Biochemist: How does a nanobody grip a surface where greasy side chains lie right beside charged ones? Burying the first kind is favorable, but burying the second costs them their water. The target is a blue (type 1) copper domain-containing protein from Nitrosopumilus sp. b3, possibly just one domain of it.

The target sequence is MFVVSLLTIMQDVSAETFDIVIPVGSVDPKSPFHFIPSELTVSVGDKIRWINFDDVSHTATSGSFQGGPNGIFNSGLLENSEVFSYQTKSSDIGTLTYYCTLHPWMNGILCVGS

The starting nanobody is QVQLQESGGGLVQPGGSLRLSCAASGSISRFIVTGWYRQVPGKERELVATITSNGQTGFADSARGRFTISRGNAKNTVYLQMNNLKPEDTAVYYCWSPRRDETFRATWGQGTQVTVSS

A model of the two together, with the target as the first chain:
Amino acid sequence: MFVVSLLTIMQDVSAETFDIVIPVGSVDPKSPFHFIPSELTVSVGDKIRWINFDDVSHTATSGSFQGGPNGIFNSGLLENSEVFSYQTKSSDIGTLTYYCTLHPWMNGILCVGS
Amino acid sequence: QVQLQESGGGLVQPGGSLRLSCAASGSISRFIVTGWYRQVPGKERELVATITSNGQTGFADSARGRFTISRGNAKNTVYLQMNNLKPEDTAVYYCWSPRRDETFRATWGQGTQVTVSS
């Protein structure tokens, strides 16, 4: 008689990790490429990593330039090759905007589903 | 160690087409995104097309509608199909790709020349 452990079921409760790239040249307001992807859909509990590959420092700060930071997340300054991670919560369900506080033309969108 | 090698550049008349390839070599099969930059002498590199690991694409305004970007079946090669080429597309084209590993380093190819002249 084989007993299948319930532990295998719990190992499939997944937080996935998603990457958002800040590419070389993203500081240029003429570029359409600032955060890649610029819109990302995730589920509650997923982790998001911002990686700065640009030669200048940036932030990933929840909110918008016009409304300012809203306190959900803030990377602080990310220098070249630095990484910021954020794990979404149930309070994040819906659409979150974020931007670079140093370069307000750099905007992104997170869509968080249950 | 990962190296990127571009190929497919050359001389073409206006209105023509070229297909650029970016082949990855070494021990990597997991890129976050692959991008094509181009550079005209004396100017900064311009990102013109991207493809993410899950196939989402993006284009600069100068490329939209004329260029397409795709992955090969083995996922270690990225193609840039350039149609209706114009003299202003003349540049060295570079493949660029950050790795999905703990180093978070990006790799550049050595470039391939595209020349569009009448």
């Amino acid at each position: 008689m084989f007993v299948v452990s319930l532990l295998t079921i719990m190992q499939d409760v997944s937080a996935e990790t998603f990457d958002i790239v800040i590419p070389v040249g993203s500081v240029d307001p003429k570029s359409p490429f600032h955060f890649i992807p610029s819109e990302l859909t995730v589920s509650v509990g997923d982790k998001i990593r911002w990686i700065n590959f640009d030669d200048v420092s940036h932030t990933a700060t929840s909110g918008s330039f016009q409304g300012g930071p809203n306190g959900i997340f803030n990377s602080g300054l990310l220098e070249n090759s630095e990484v910021f991670s954020y794990q979404t919560k149930s309070s994040d369900i819906g659409t979150l905007t974020y931007y670079c506080t140093l370069h307000p033309w750099m905007n992104g969108i997170l869509c968080v589903g249950s | 160690q990962v190296q990127l090698q571009e190929s497919g550049g050359g001389l073409v008349q206006p209105g023509g087409s070229l297909r650029l390839s970016c082949a990855a070599s070494g021990s990597i099969s997991r890129f976050i995104v692959t991008g094509w930059y181009r550079q005209v002498p004396g100017k900064e590199r311009e990102l013109v097309a991207t493809i993410t690991s899950n196939g989402q694409t993006g284009f600069a305004d100068s490329a939209r509608g004329r260029f397409t970007i795709s992955r090969g079946n083995a996922k270690n090669t990225v193609y840039l199909q350039m149609n209706n080429l114009k003299p202003e597309d003349t540049a060295v084209y570079y493949c660029w790709s950050p790795r999905r590993d703990e180093t978070f380093r990006a790799t550049w190819g050595q470039g391939t020349q595209v020349t569009v002249s009448s």

Structural biologist: Every structure and every change in binding here is computed, not measured. Numbering runs sequentially along each chain rather than by an antibody scheme. The site pairs a hydrophobic patch, including the target's Val21, Pro23, Val24, Phe33 and Phe53, with its charged Asp19 and Arg49. Replacements are always in the binder, and each candidate is compared with the working design, the best so far.

Biochemist: What comes of Pro98 to Tyr with Phe104 to Ser, both in CDR3?

Structural biologist: Predicted binding is about the same, so neither is kept. Tyr98 retains proline's contacts with the target's Val21 and Phe53, reaches Ile51 and hydrogen bonds to Asp19. Ser104 trades packing on the target's Arg49, Ile51 and Val83 for a hydrogen bond to Arg49. The binder's Ile32 and Trp96 lose some packing, so gains and losses may cancel.

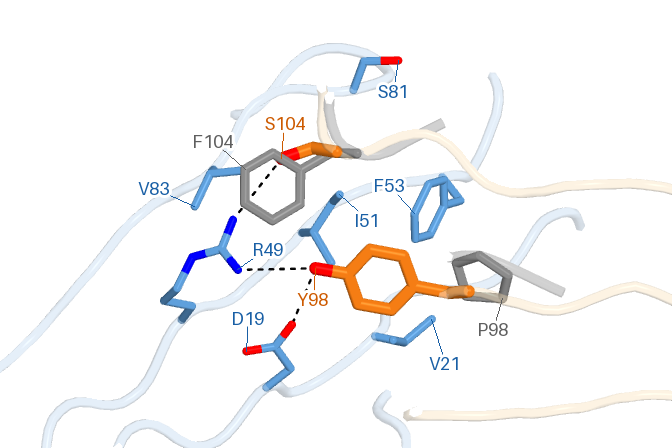
Pro98 to Tyr and Phe104 to Ser near the target's Asp19, Val21, Arg49 and Phe53, with old side chains gray, new ones orange and target residues blue. Dashes in these pictures mark polar contacts in a single prediction; only those that persist from model to model count as bonds in the text.

Biochemist: And Thr52 to Ala in CDR2, with Arg100 to Gln in CDR3?

Structural biologist: This candidate is expected to be a much weaker binder. Arg100, although close to the target's positive Arg49, forms a salt bridge with Asp19 and a hydrogen bond to the Thr17 backbone. Neutral glutamine holds no lasting contact. Ala52 picks up the target's Pro37, which probably cannot make up for the lost charge pair.

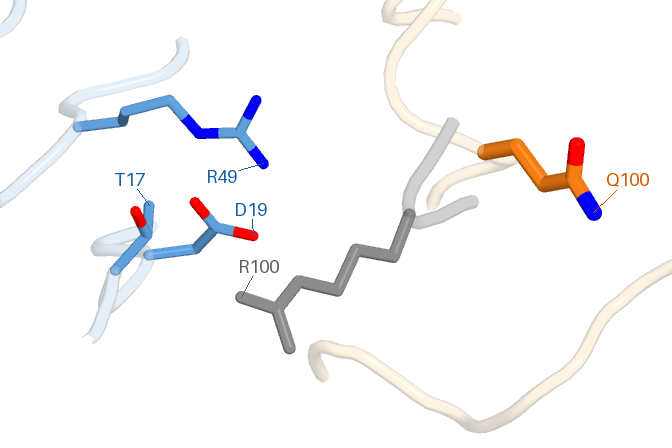
Arg100 to Gln beside the target's Thr17, Asp19 and Arg49.

Biochemist: Suppose CDR3 gets bulkier, with Phe104 to Trp and Ala106 to Leu.

Structural biologist: Predicted binding is far weaker. Of phenylalanine's target partners, Trp104 keeps only Val83, while Leu106 rests on Phe53 just as alanine does. The binder's Trp96 also loses the target's Val24. The added bulk may keep the loop from seating properly.

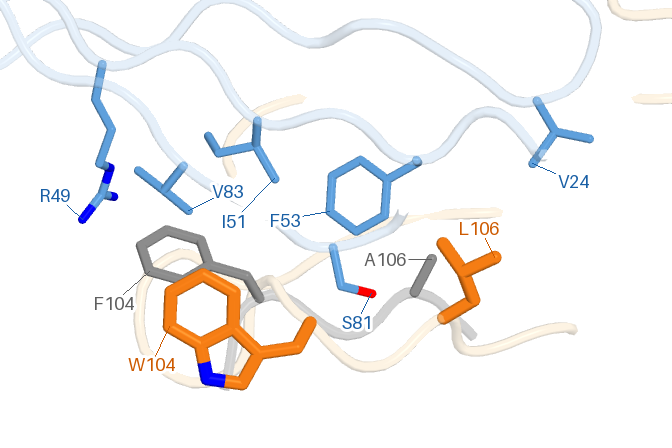
Phe104 to Trp and Ala106 to Leu with the target's Arg49, Ile51, Phe53 and Val83.

Biochemist: What about Ile32 to Arg in CDR1, with Arg105 to Phe in CDR3?

Structural biologist: A much weaker binder is expected. Arg32 gives up isoleucine's packing on the target's Val21 and bonds to Asp19 and the Thr17 backbone, while the binder's Arg100 loses its own bridge to Asp19. That looks like two arginines competing for one carboxylate. Position 105 only grazes the target's Phe53 either way.

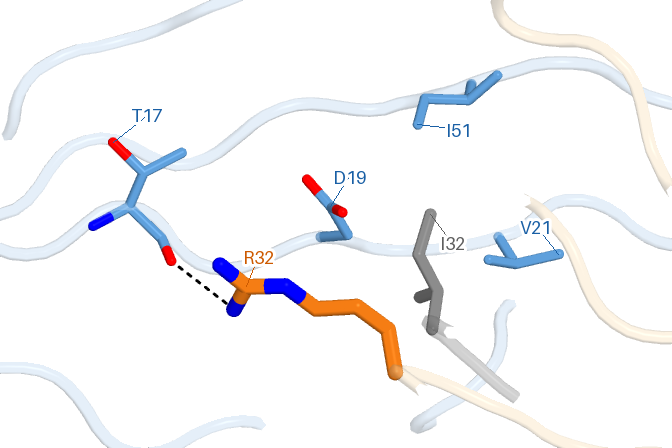
Ile32 to Arg near the target's Thr17, Asp19 and Val21.

Biochemist: How does Val33 to Gly in CDR1 fare alongside Phe59 to Leu in CDR2?

Structural biologist: Binding is predicted to be much weaker. The binder's Val33 leans on the target's Val21, and glycine has no side chain to do so. Position 59 is peripheral with either residue, so I suspect the lost packing, and perhaps a floppier loop.

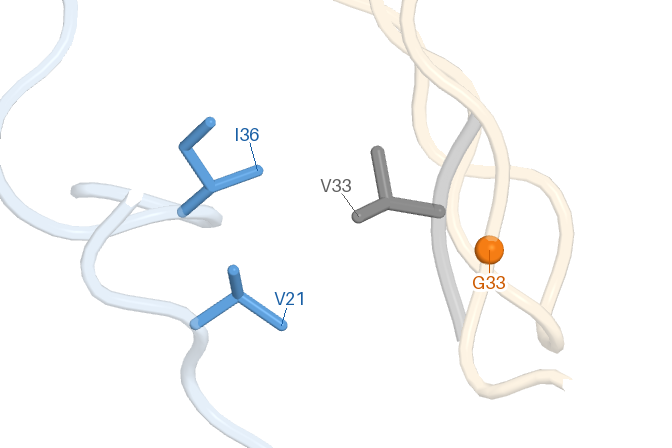
Val33 to Gly beside the target's Val21 and Ile36.

Biochemist: Take two tyrosines, Gly58 to Tyr in CDR2 and Arg100 to Tyr.

Structural biologist: The pair is expected to make a far weaker binder, and no reliable arrangement of the complex emerges. Gly58 just brushes the target's Phe33, where a large ring might not fit, and tyrosine cannot supply Arg100's charge. Either could be responsible.

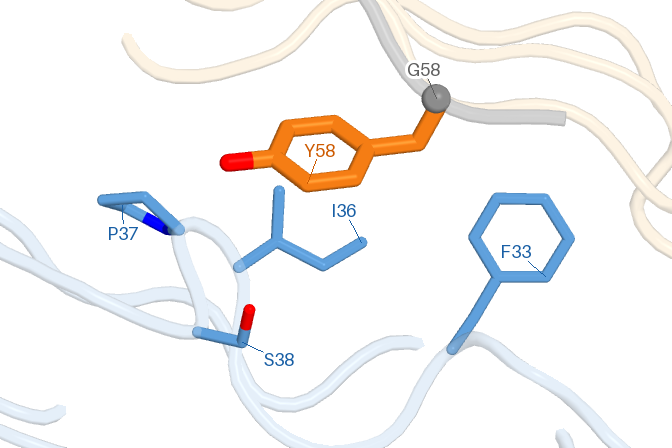
Gly58 to Tyr near the target's Phe33, Ile36 and Pro37.

Biochemist: And Ile32 to Leu with Phe59 to Leu?

Structural biologist: Predicted binding is essentially unchanged, and the working design stays. Leu32 covers the target's Asp19 and Val21 as isoleucine does, and position 59 still skims its Pro32 and Phe33. Leu59 seems tolerated, which adds to the suspicion against Gly33 earlier.

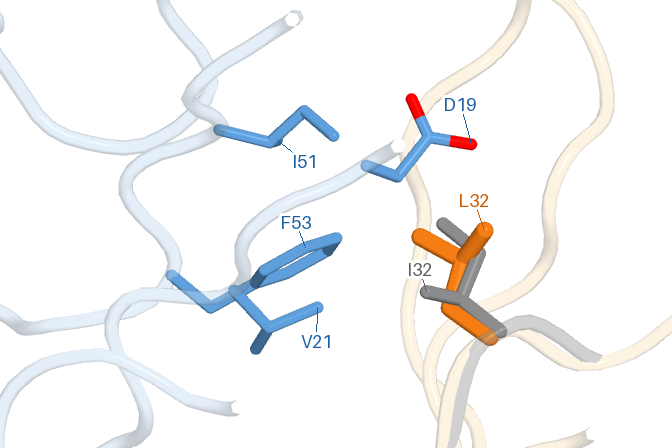
Ile32 to Leu with the target's Asp19 and Val21.

Biochemist: What happens with Thr50 to Leu in CDR2 and Phe104 to Ile?

Structural biologist: Much weaker binding is predicted, without a dependable binding geometry. Thr50 sits against the target's Phe33, and Phe104 against its Arg49, Ile51 and Val83. Both replacements are hydrophobic, so shape may be the difficulty, but I cannot say at which position.

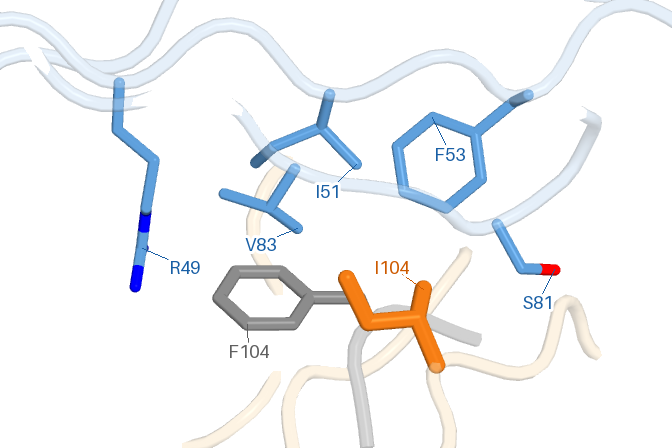
Phe104 to Ile near the target's Arg49, Ile51 and Val83.

Biochemist: Within CDR3, how about Trp96 to Phe and Phe104 to Leu?

Structural biologist: That is expected to be a far weaker binder, and its placement is uncertain. Trp96 spans the target's Val21, Pro23, Val24 and Phe53, the middle of the hydrophobic patch. A smaller ring plausibly leaves a gap, though the loss of Phe104's ring may contribute.

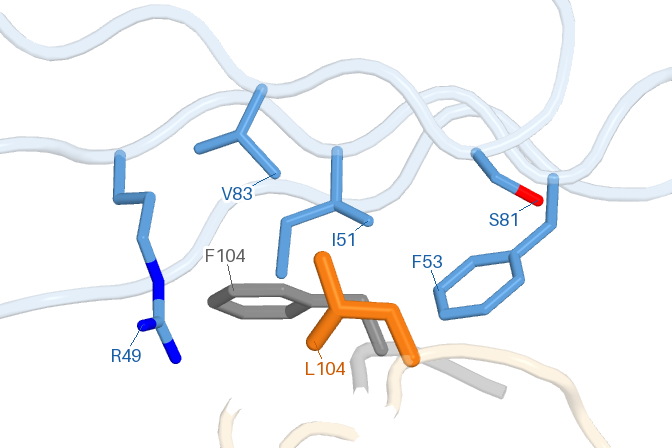
Phe104 to Leu among the target's Arg49, Ile51 and Val83.

Biochemist: Does Ile32 to Leu with Phe104 to Arg change anything?

Structural biologist: Predicted binding stays about level, so neither is adopted. Leu32 again preserves isoleucine's contacts. Arg104 keeps the target's Val83 but loses Arg49 and Ile51. A ring at 104 thus appears dispensable, and the contacts do not explain why arginine is tolerated.

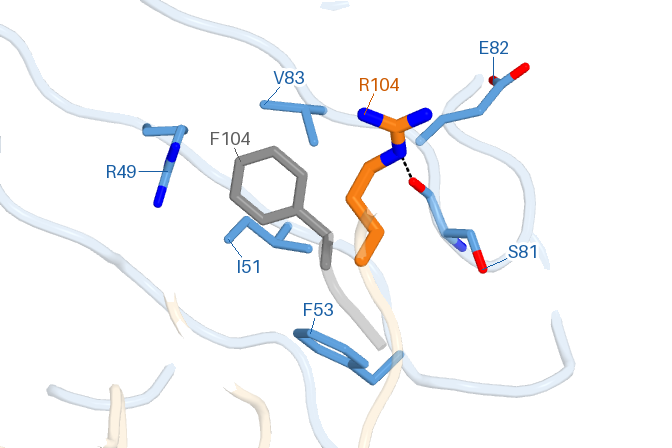
Phe104 to Arg near the target's Arg49, Ile51, Glu82 and Val83.

Biochemist: What of Arg99 to Val and Arg105 to Ser, both in CDR3?

Structural biologist: This candidate is expected to be a stronger binder, and both replacements enter the working design. Contacts offer no explanation: position 99 stays clear of the target, and 105 still only grazes its Phe53. Shedding positive charge might favor the loop's bound shape or ease repulsion from the target's Arg49, but that is conjecture.

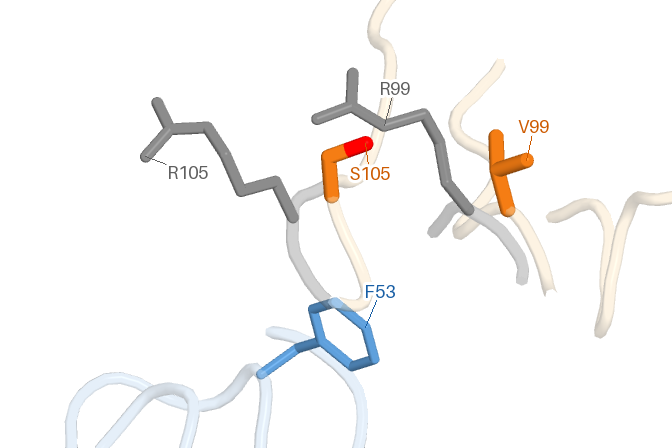
Arg99 to Val and Arg105 to Ser with the target's Phe53.

Biochemist: On that background, what do Gly58 to Val and Pro98 to Val do?

Structural biologist: Predicted binding is weaker. Val58 now packs against the target's Pro32 and Phe33, and Val98 keeps proline's partners, Val21 and Phe53, but the binder's Ile32 comes off Val21. The branched side chains may gain contact at the edge while disturbing the fit at the center.

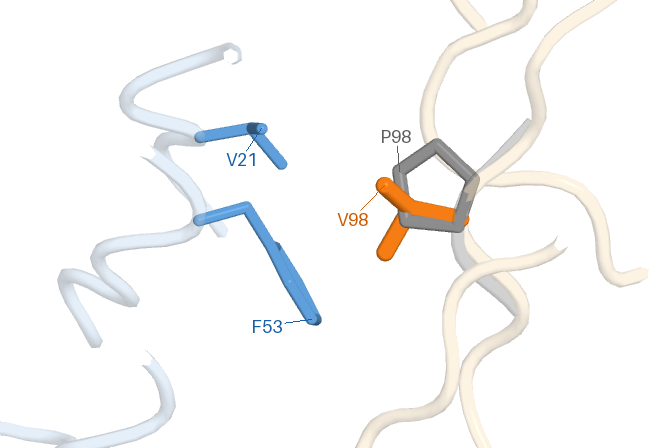
Pro98 to Val beside the target's Val21 and Phe53.

Biochemist: And Pro98 to Leu with Phe104 to Ser?

Structural biologist: Expect a much weaker binder. Leu98 still meets the target's Val21 and Phe53, but Ser104 hardly reaches the surface that phenylalanine covers, which now includes Phe53. The binder's Ile32 and Trp96 lose packing too. Serine's earlier partner, Tyr98, reaches the target's Asp19 and Ile51, so it may compensate where leucine cannot.

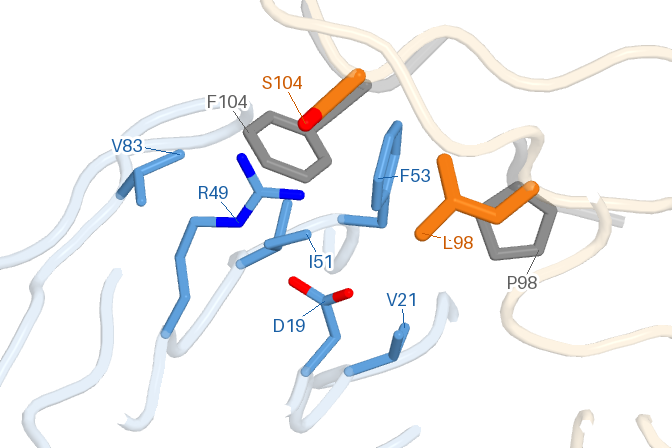
Pro98 to Leu and Phe104 to Ser near the target's Val21, Arg49, Ile51 and Phe53.

Biochemist: How about Ile32 to Asp with Gly58 to Thr?

Structural biologist: Binding is predicted to be far weaker, with no trustworthy model of the complex. Aspartate would put a negative charge where isoleucine touches the target's Asp19 and Val21, inviting repulsion and losing hydrophobic cover. Thr58 could also crowd the target's Phe33.

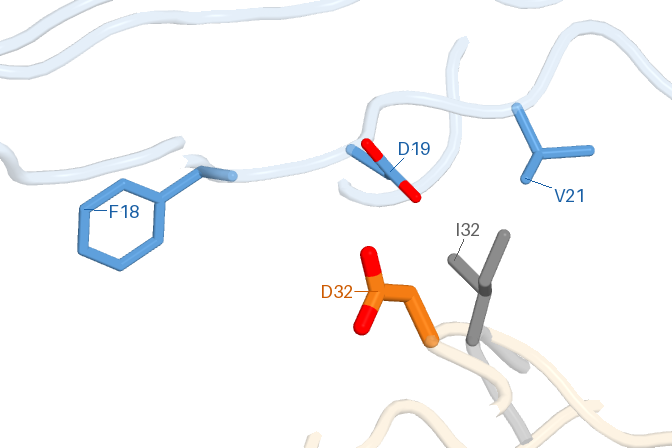
Ile32 to Asp near the target's Phe18, Asp19 and Val21.

Biochemist: Then Phe59 to Leu with Pro98 to Glu?

Structural biologist: It is expected to be a much weaker binder, and its position on the target is unresolved. Since Leu59 seems tolerated elsewhere, glutamate is the likelier cause. Its carboxylate would replace proline against the target's Val21 and Phe53, which cannot compensate it for lost water.

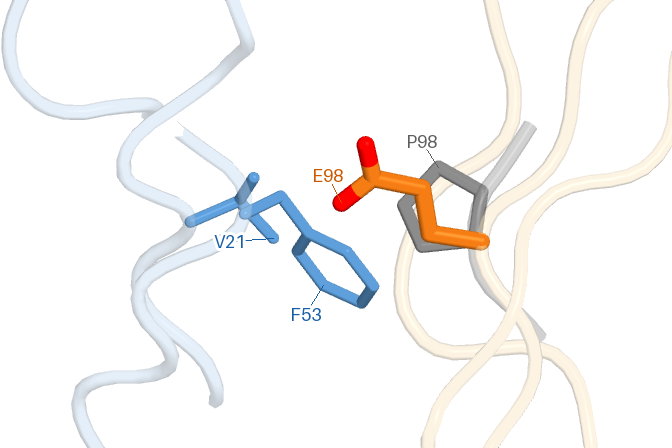
Pro98 to Glu with the target's Val21 and Phe53.

Biochemist: What follows from Val33 to Tyr and Ser105 to Arg?

Structural biologist: Predicted binding is far weaker, again without a convincing complex. Tyrosine may be too large for valine's place against the target's Val21. Restoring Arg105 may also undo part of the earlier gain, although the starting design docks with it present.

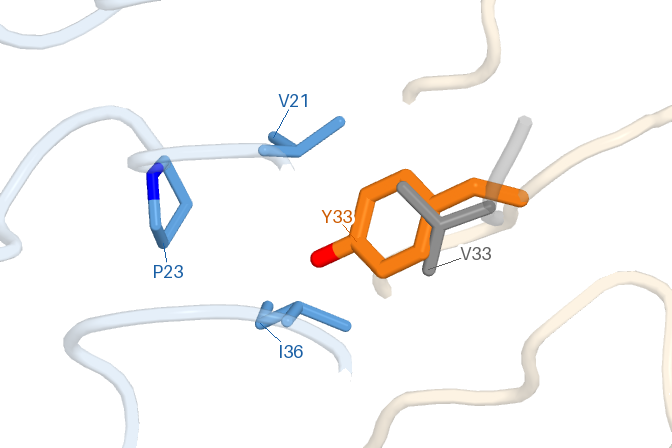
Val33 to Tyr, laid onto the earlier design's pose, near the target's Val21, Pro23 and Ile36.

Biochemist: And Phe59 to Trp with Arg100 to Tyr?

Structural biologist: A weaker binder is expected. Trp59 remains marginal beside the target's Pro32 and Phe33. Tyr100 hydrogen bonds to the target's Asp19 and packs on it and Arg49. That removes the meeting of like charges but also the salt bridge, which seems to be worth more.

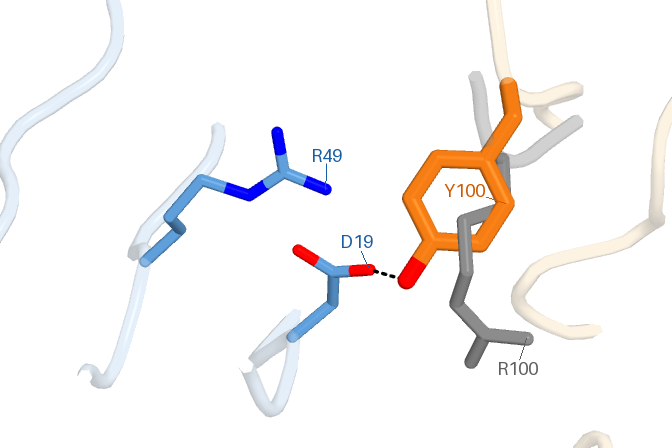
Arg100 to Tyr beside the target's Asp19 and Arg49.

Biochemist: What about Asn54 to Arg in CDR2, with Pro98 to Ala?

Structural biologist: Predicted binding is stronger, and both join the working design. Asn54 has no stable contact, whereas Arg54 lies against the target's Phe18, an aromatic surface of the kind arginine often favors. Ala98 keeps the target's Val21 and Phe53. The binder's Thr50 gains the target's Ile36, and Gln56 packs on Pro37 and hydrogen bonds to the Glu39 backbone. CDR2 appears to settle closer, though neither replacement can be credited alone.

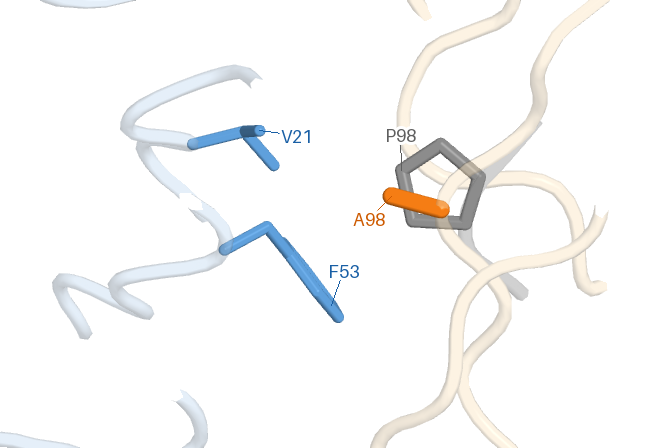
Pro98 to Ala with the target's Val21 and Phe53.

Biochemist: Which design is best overall?

Structural biologist: That last one, carrying Asn54 to Arg, Pro98 to Ala, Arg99 to Val and Arg105 to Ser. It is expected to be a much stronger binder than the start, and its interface is modelled with confidence.

Its sequence is QVQLQESGGGLVQPGGSLRLSCAASGSISRFIVTGWYRQVPGKERELVATITSRGQTGFADSARGRFTISRGNAKNTVYLQMNNLKPEDTAVYYCWSAVRDETFSATWGQGTQVTVSS

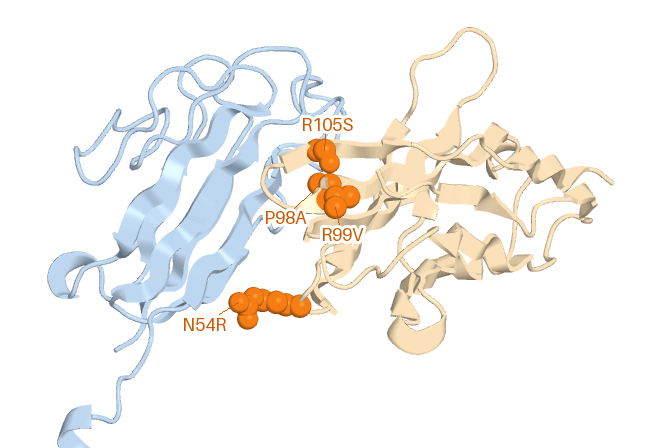
The whole final complex, with the target pale blue, the binder pale orange and side chains that differ from the start as orange spheres.

Biochemist: So what does this target want from a binder?

Structural biologist: The predictions favor a closely fitted hydrophobic center. The binder's Trp96 spans the patch, with medium aliphatic residues at 32 and 33 on the target's Val21, and small ones at 98 and 106 on its Phe53. From the framework, Tyr37, Leu47 and Trp108 cover the target's Pro23, Val24 and Phe33, though they are never varied. Phenylalanine suits position 104, with some latitude.

At the rim, they favor arginine at 100 for the target's Asp19, and a CDR2 whose Thr50, Arg54 and Gln56 reach its Ile36, Phe18 and Pro37. Uncharged residues at 99 and 105 are favored as a pair.

Because the replacements come in pairs, the cautions are inferences. Avoid charge at 32, an acid at 98, a much smaller or larger residue at 33, a smaller ring at 96, a side chain at 58, and added bulk at 104 and 106 together.